Biochemist: This site is a chemical patchwork: a helical surface where valines, leucines, alanines and a methionine lie among arginines, a lysine and glutamates. A binder has to cover the greasy parts while giving the charges partners. The target is a HEAT repeat protein from Strongyloidea, perhaps one domain of it, and the binder is an 88-residue minibinder.

Target sequence: MVHQNWEALINRFHDEELEVRIEAVKVVAQMVRVSKTFVYRRVRQQMWPLVEKWMREASTHTYSSTSAAYKYQLTILQNIADIFIGIDTVPEDVQMVLKLLSLYTTKMGNPQLKKEAESSKKRLEEYLEEKKKSAEEEMR

Starting binder sequence: MSNPEKKFKELLNFLDKNASLEDKLEFLKALRRFIDVAEKGDNKNLLREFFGLDPDGDFKEQLERLKKQLDDEEKELEKEIEKEKKKQ

In silico complex, binder last:
Amino acid sequence: MVHQNWEALINRFHDEELEVRIEAVKVVAQMVRVSKTFVYRRVRQQMWPLVEKWMREASTHTYSSTSAAYKYQLTILQNIADIFIGIDTVPEDVQMVLKLLSLYTTKMGNPQLKKEAESSKKRLEEYLEEKKKSAEEEMR
Amino acid sequence: MSNPEKKFKELLNFLDKNASLEDKLEFLKALRRFIDVAEKGDNKNLLREFFGLDPDGDFKEQLERLKKQLDDEEKELEKEIEKEKKKQ
């Protein structure tokens, strides 16, 4: 993607229609599959702060299952592990994401959101362990 | 200068070099859904910036050409994927 257009896309997710954000997250997930580390800075520095803030504030709300807010929560939870694994992120970023996910795995009343958060948590924990193992083997 | 068809072709070439047929198809489908939702929500500036549309050109005309190009690419990819499956 063109650098300027990516920044414009990310900045417009503030206060834009949540249905647009839902589809944009899906585009990001697919872009990560094909671009891997090329989009690391955009995901980590531009997308994540906006998504994290929204999801953290949203974790204290109960939304109707037909609402755009619920669908955005669900979409983020379903894709966040693929996105961060796909950019080959560092252990510190994994811990940051796990911290957000804990809001959705512990006191979350909605079972589908909890299920997706637990699934993403498990995938990220496995990824973290694999990176630690590989780093230890190379340093020997 | 805005030449949205050229910019989109460059993206497709990048995908051809870096993605499997299935990954490319899923990307194009996700991009089409994004376009449709953004258009319905009247997010013209987002679409102009994302695709590099010519600000002096007709927005609707340019977007419809991109949609057609996307649809054509999806159809070709689906045919190509089907051919690969039949070789099994």

Structural biologist: Structures and outcomes here are all computed: the verdicts on binding express how good the predicted interface looks, and no experiment stands behind them. In the starting model, the binder's helix 2 makes most of the contacts. Its Phe34 lies among target Leu9, Glu23, Ala24 and Val27, and its Asp23 and Arg33 form salt bridges with target Arg33 and Glu23.

Biochemist: The first variant puts tyrosine in place of Phe27, glutamine in place of Glu26 and lysine in place of Glu73. On helix 2, Phe27 rests against target Gln30 and Met31, and Glu26 only grazes Gln30. Glu73, on helix 4, has no steady target contact. How would you characterise the impact on the bound state?

Structural biologist: The bound state is predicted to be stabilised, plainly so, and all three mutations enter the reference. Tyr27 keeps both neighbours and adds target Val34. Perhaps a ring with a polar hydroxyl suits this mixed patch, though the gain can't be pinned on one mutation.

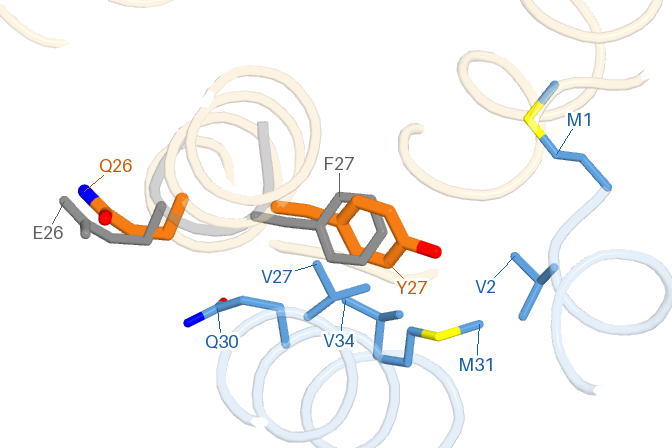
Tyrosine in place of Phe27 and glutamine in place of Glu26, with target Gln30, Met31 and Val34 among the residues drawn; old side chains are gray, new ones orange and the target's blue. Throughout, dashed lines are the polar contacts of just the one model drawn; some don't hold up in repeat predictions, and the text doesn't count them.

Biochemist: Next, still on helix 2: tryptophan in place of Tyr27, isoleucine in place of Ala30, glycine in place of Leu31 and histidine in place of Arg33. Ala30 sits against target Val27, which Leu31 just brushes. Arg33 pairs with target Glu23, close to the like-charged Lys26. How does this change affinity for the target?

Structural biologist: It probably lowers it, by a large margin in the predictions, so the reference stands. The model finds no bound arrangement it trusts, so there are no new contacts to read. One possible factor is glycine, which tends to loosen a helix.

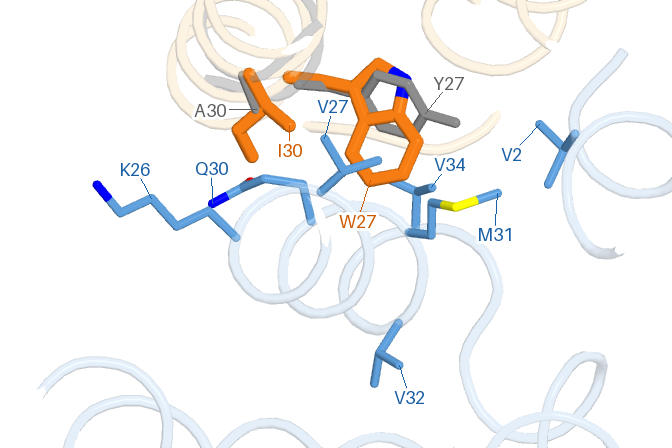
Tryptophan in place of Tyr27 and isoleucine in place of Ala30, laid onto the earlier design's pose, with target Val27, Gln30, Met31 and Val34 among the residues drawn.

Biochemist: Now asparagine in place of Asp23 and glycine in place of Arg33, the two helix 2 residues that bridge to target Arg33 and Glu23. Up, down, or flat for binding?

Structural biologist: Down, and far down, as predicted; the reference is unchanged. No reliable pose emerges. Both replacements are uncharged, so the likely cost is two lost salt bridges.

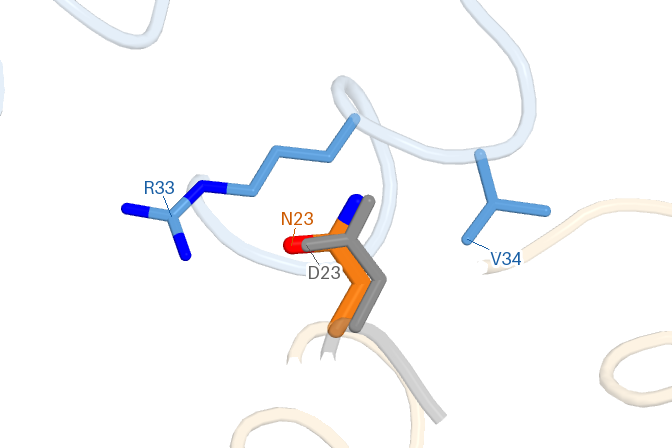
Asparagine in place of Asp23, with target Arg33 and Val34.

Biochemist: The next variant has proline in place of Asp23, glutamate in place of Gly41, aspartate in place of Asn43 and arginine in place of Glu49. Asp23 holds its salt bridge, Gly41 at helix 2 grazes target Glu17, and loop residue Asn43 hydrogen-bonds to Glu17. Glu49, on helix 3, lightly meets target Ala8. What is the impact on the bound state?

Structural biologist: The bound state is predicted to be strongly destabilised, and the reference stays. The variant's placement is too uncertain to list contacts. Two new acids near target Glu17 might well be repelled, but the four mutations can't be separated.

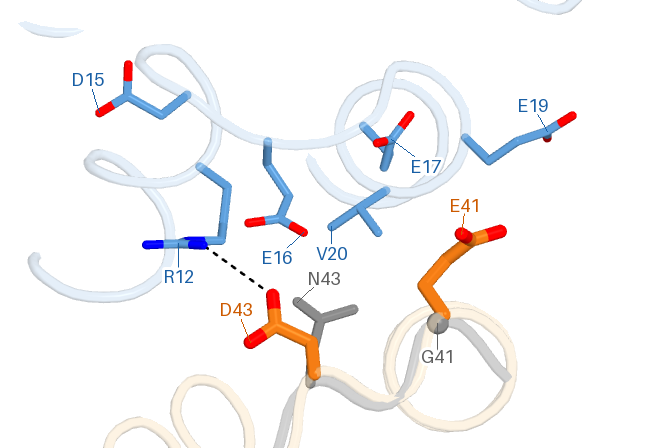
Aspartate in place of Asn43 and glutamate in place of Gly41, with target Asp15, Glu16 and Glu17 among the residues drawn.

Biochemist: Here glutamine replaces Asp23, asparagine replaces Gln26, lysine replaces Ala30 and leucine replaces Phe50. Besides the contacts already described on helix 2, Phe50 on helix 3 covers target Asn5, Ala8 and Leu9, with a hydrogen bond from its backbone to Asn5. How does affinity change?

Structural biologist: It probably drops a long way, and nothing is carried forward. This time the pose is readable. Gln23 merely skims target Gln30, Arg33 and Val34, and Asn26 still grazes Gln30. Lys30 reaches target Lys26 and Val27, while Leu50 keeps only Asn5 and loses the hydrogen bond. Tyr27 gains Val27 as Phe34 loses it. Charge may be part of the trouble: a salt bridge is gone and a lysine now faces a lysine.

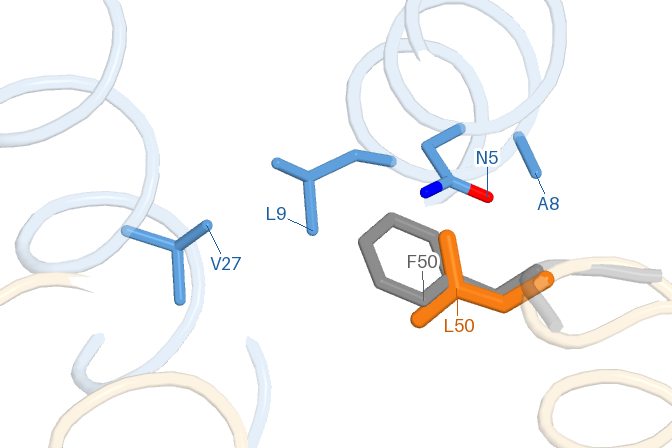
Leucine in place of Phe50, with target Asn5, Ala8, Leu9 and Val27.

Biochemist: Next, serine in place of Ala19, a loop residue against target Val34, and proline in place of Ala30, which sits against Val27. Up, down, or flat?

Structural biologist: Down, by a wide predicted margin; the reference holds. The bound pose can't be trusted. Proline commonly disrupts helices, which may be the problem at position 30, though serine's share is unknown.

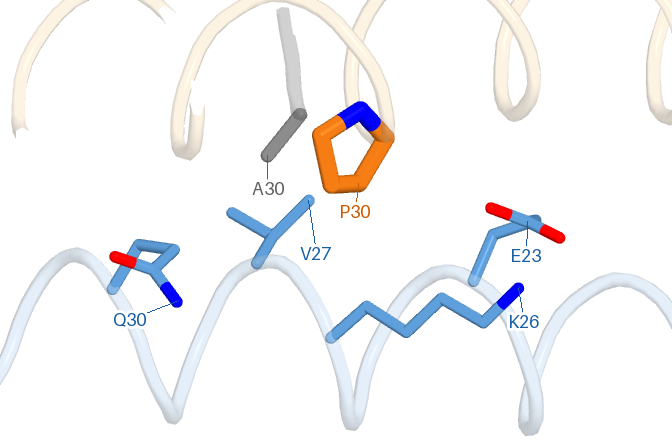
Proline in place of Ala30, with target Glu23, Lys26, Val27 and Gln30.

Biochemist: What about phenylalanine in place of Gln26 and proline in place of Glu49? The first residue grazes target Gln30, the second Ala8. How is the bound state affected?

Structural biologist: It is predicted to be much less stable, and the reference remains. The model offers no dependable contacts. The old ones were slight, so they don't explain so large a loss; a proline within helix 3 may.

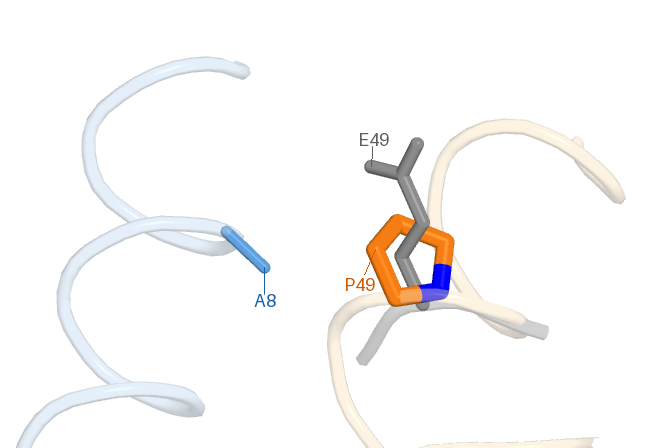
Proline in place of Glu49, with target Ala8.

Biochemist: Now isoleucine in place of Ala30, beside target Val27, together with glycine in place of Leu46, a helix 3 residue lying on target Arg12. What happens to affinity?

Structural biologist: It probably falls sharply, so neither mutation is kept. Again the pose is unresolved. Isoleucine is much bulkier than alanine and may crowd the surface, but glycine could be to blame instead.

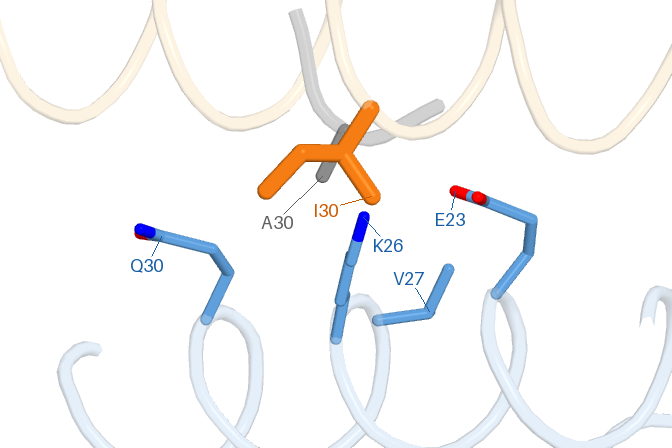
Isoleucine in place of Ala30, with target Glu23, Lys26, Val27 and Gln30.

Biochemist: A broader variant: leucine in place of Phe14, arginine in place of Ala19, leucine in place of Arg33 and valine in place of Phe50. Phe14, on helix 1, touches target Val2 and Val34; the other three have the contacts we've covered. Up, down, or flat?

Structural biologist: Down, heavily, according to the predictions, and the reference is untouched. No firm interface forms. Leucine can't pair with target Glu23 as Arg33 does, which is a plausible part of the loss.

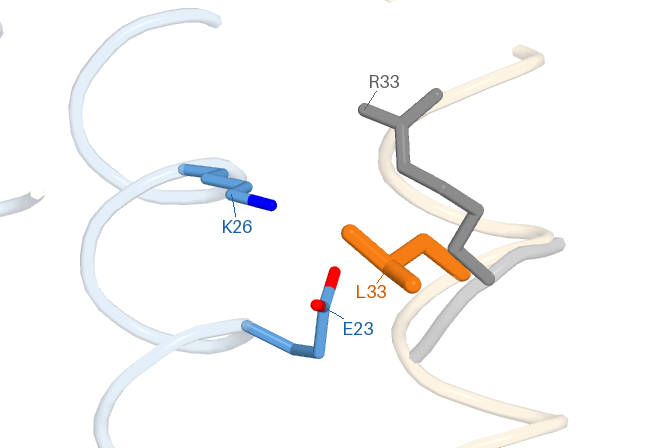
Leucine in place of Arg33, laid onto the earlier design's pose, with target Glu23 and Lys26.

Biochemist: Back to helix 2, with tryptophan in place of Asp23, isoleucine in place of Tyr27 and tryptophan in place of Leu31. The originals bridge to target Arg33, cover Gln30, Met31 and Val34, and brush Val27, respectively. How does the bound state respond?

Structural biologist: Its predicted stability falls severely, and the reference carries on as before. The contacts can't be read with confidence. Tryptophan has no charge to offer target Arg33, one likely reason among three mutations.

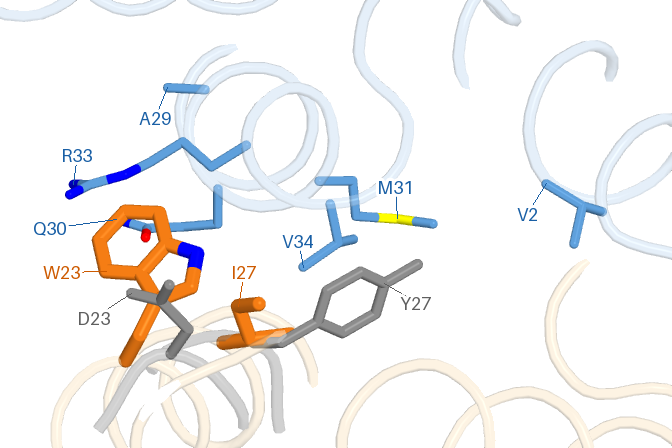
Isoleucine in place of Tyr27 and tryptophan in place of Asp23, with target Gln30, Met31, Arg33 and Val34 among the residues drawn.

Biochemist: Tryptophan in place of Asp23 returns, now with leucine in place of Arg33 and serine in place of Phe50. That touches both salt bridges and the ring over target Ala8 and Leu9. What does it do to affinity?

Structural biologist: It probably lowers it greatly, and the reference stays put. There is no credible pose. Serine is small and polar, so it would be expected to cover target Leu9 poorly, but the charge losses are mixed in.

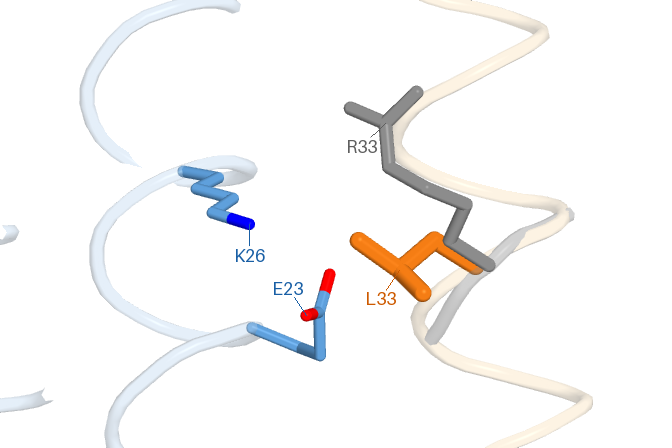
Leucine in place of Arg33, laid onto the earlier design's pose, with target Glu23 and Lys26.

Biochemist: Two loop mutations now: valine in place of Leu15, which rests on target Val34, and lysine in place of Asn43, which hydrogen-bonds to target Glu17. Up, down, or flat?

Structural biologist: Up, a plain predicted gain, and both mutations join the reference. Val15 still meets Val34, and Lys43 forms a salt bridge with target Glu16. Phe14 adds Met31 and Phe38, and Asp16 gains a backbone-to-backbone hydrogen bond with Val34, while Leu11 loses Met1. A positive charge plausibly suits this acidic corner.

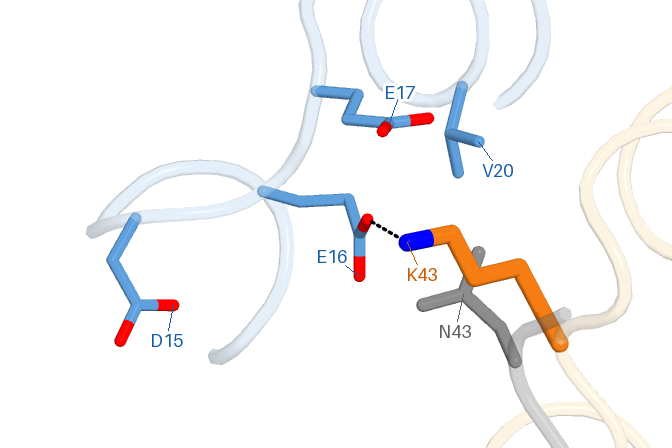
Lysine in place of Asn43, with target Asp15, Glu16, Glu17 and Val20.

Biochemist: From that new reference, take arginine in place of Lys7, alanine in place of Leu11 and alanine in place of Val37. On helix 1, Lys7 grazes target Met1 and Leu11 grazes Asn5. Val37, on helix 2, lies against Glu19, Val20 and Glu23. How is the bound state affected?

Structural biologist: It is predicted to be destabilised, clearly though not drastically, so the reference stays. Ala37 loses Glu19, Arg7 grazes Asn5 instead of Met1, Ala11 still skims Asn5, and Phe50 lets go of Ala8. Alanine's smaller side chain probably covers less at position 37.

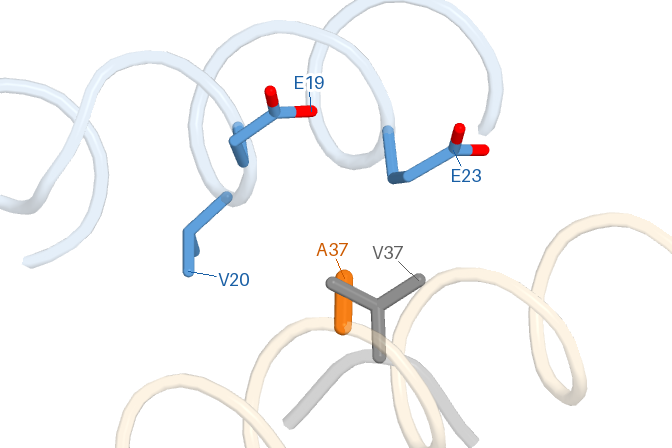
Alanine in place of Val37, with target Glu19, Val20 and Glu23.

Biochemist: Next, histidine in place of Leu11, isoleucine in place of Phe34, arginine in place of Lys43 and leucine in place of Gly52, a loop residue with no steady target contact. Phe34 is the ring among Leu9, Glu23, Ala24 and Val27. What happens to affinity?

Structural biologist: It probably falls far, and none of the four is kept. There are gains: His11 settles on target Asn5, Leu52 on Gln4, and Arg43 bridges to Asp15 and Glu17. Glu49 also pairs with Arg12. But Ile34 loses Leu9 and Ala24, and Phe50 loses Asn5. Isoleucine, smaller and without a ring, may simply fill less of the site.

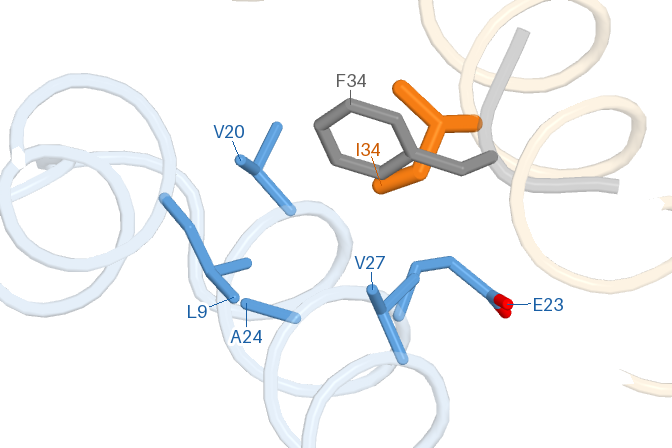
Isoleucine in place of Phe34, with target Leu9, Val20, Glu23, Ala24 and Val27.

Biochemist: Then methionine in place of Phe14, which now touches target Val2, Met31, Val34, Ser35 and Phe38, and proline in place of Gln26, which grazes Gln30. Up, down, or flat?

Structural biologist: Down, by a plain predicted margin; the reference is retained. Met14 keeps Val2 and Met31, and its backbone hydrogen-bonds to Ser35, but Val34 and Phe38 are lost. Pro26 sits more firmly on Gln30, yet proline may strain helix 2.

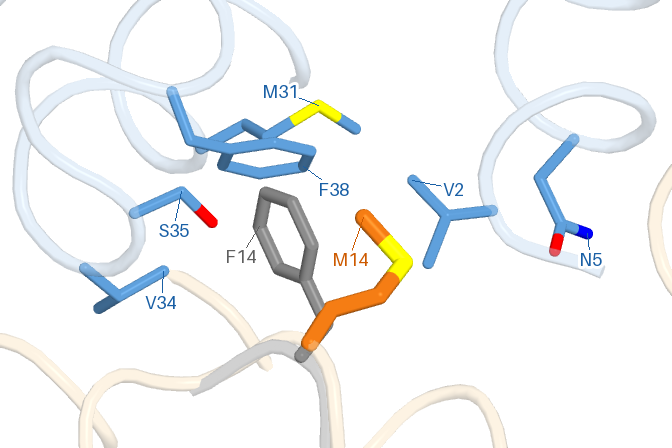
Methionine in place of Phe14, with target Val2, Met31, Val34, Ser35 and Phe38 among the residues drawn.

Biochemist: Now valine in place of Pro4, serine in place of Phe14, leucine in place of Ala38 and alanine in place of Leu46. Pro4 and Ala38 have no steady target contact, Phe14 has its five neighbours, and Leu46 lies on Arg12. What is the impact on the bound state?

Structural biologist: The bound state is predicted to be strongly stabilised, and all four mutations are adopted. Ser14 barely meets Val2 and Ser35, but Leu38 now covers target Val20, and Ala46 still touches Arg12. Phe34 also reaches Arg12, and Lys43 adds Asp15. Leu38's extra greasy cover may help; the contacts don't explain why losing Phe14's is tolerated.

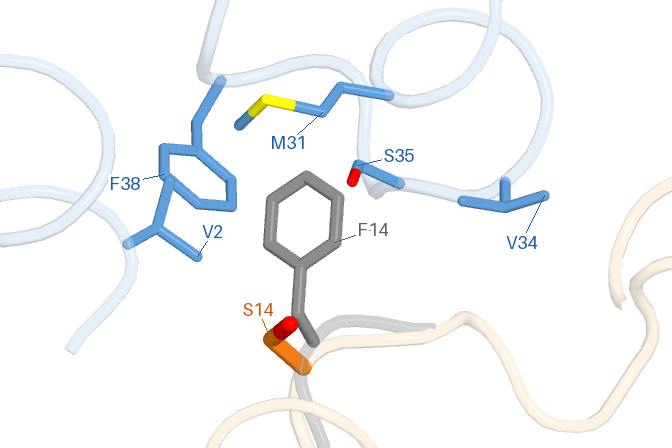
Serine in place of Phe14, with target Val2, Met31, Val34, Ser35 and Phe38.

Biochemist: So which design finishes best?

Structural biologist: This last variant, predicted to be far better than the start, with a confident modelled interface.

Final binder sequence: MSNVEKKFKELLNSVDKNASLEDKLQYLKALRRFIDVLEKGDKKNALREFFGLDPDGDFKEQLERLKKQLDDKEKELEKEIEKEKKKQ

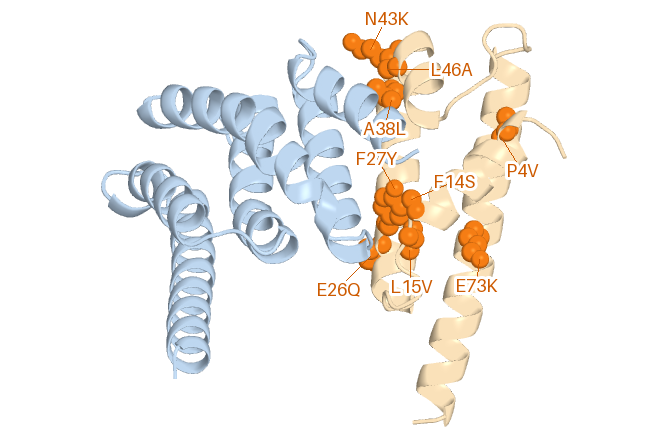
The whole final complex, target pale blue and binder pale orange, with the side chains that differ from the start as orange spheres.

Biochemist: What does this target want from a binder, then?

Structural biologist: The predictions favor a helix 2 that pairs charges at its edges and fills the greasy middle. Keep an acid at position 23 for target Arg33 and a base at 33 for Glu23; every variant that removes either charge falls far, though always alongside other mutations. Keep Tyr27 over Gln30, Met31 and Val34, and Phe34 over Leu9, Ala24 and Val27. Position 30 seems to want a small alanine, since isoleucine, lysine and proline all appear in losing variants.

Biochemist: And around that core?

Structural biologist: The predictions favor Val37 and Leu38 near target Val20, Phe50 by Ala8 and Leu9, and a lysine at 43 facing Asp15 and Glu17. Position 14 is less clear: leucine and methionine appear in losing variants, serine in the best one. Avoid prolines within the helices, acids near Glu17, and trading Phe34 or Phe50 for smaller side chains. Most mutations came in groups, so these are leanings to test singly.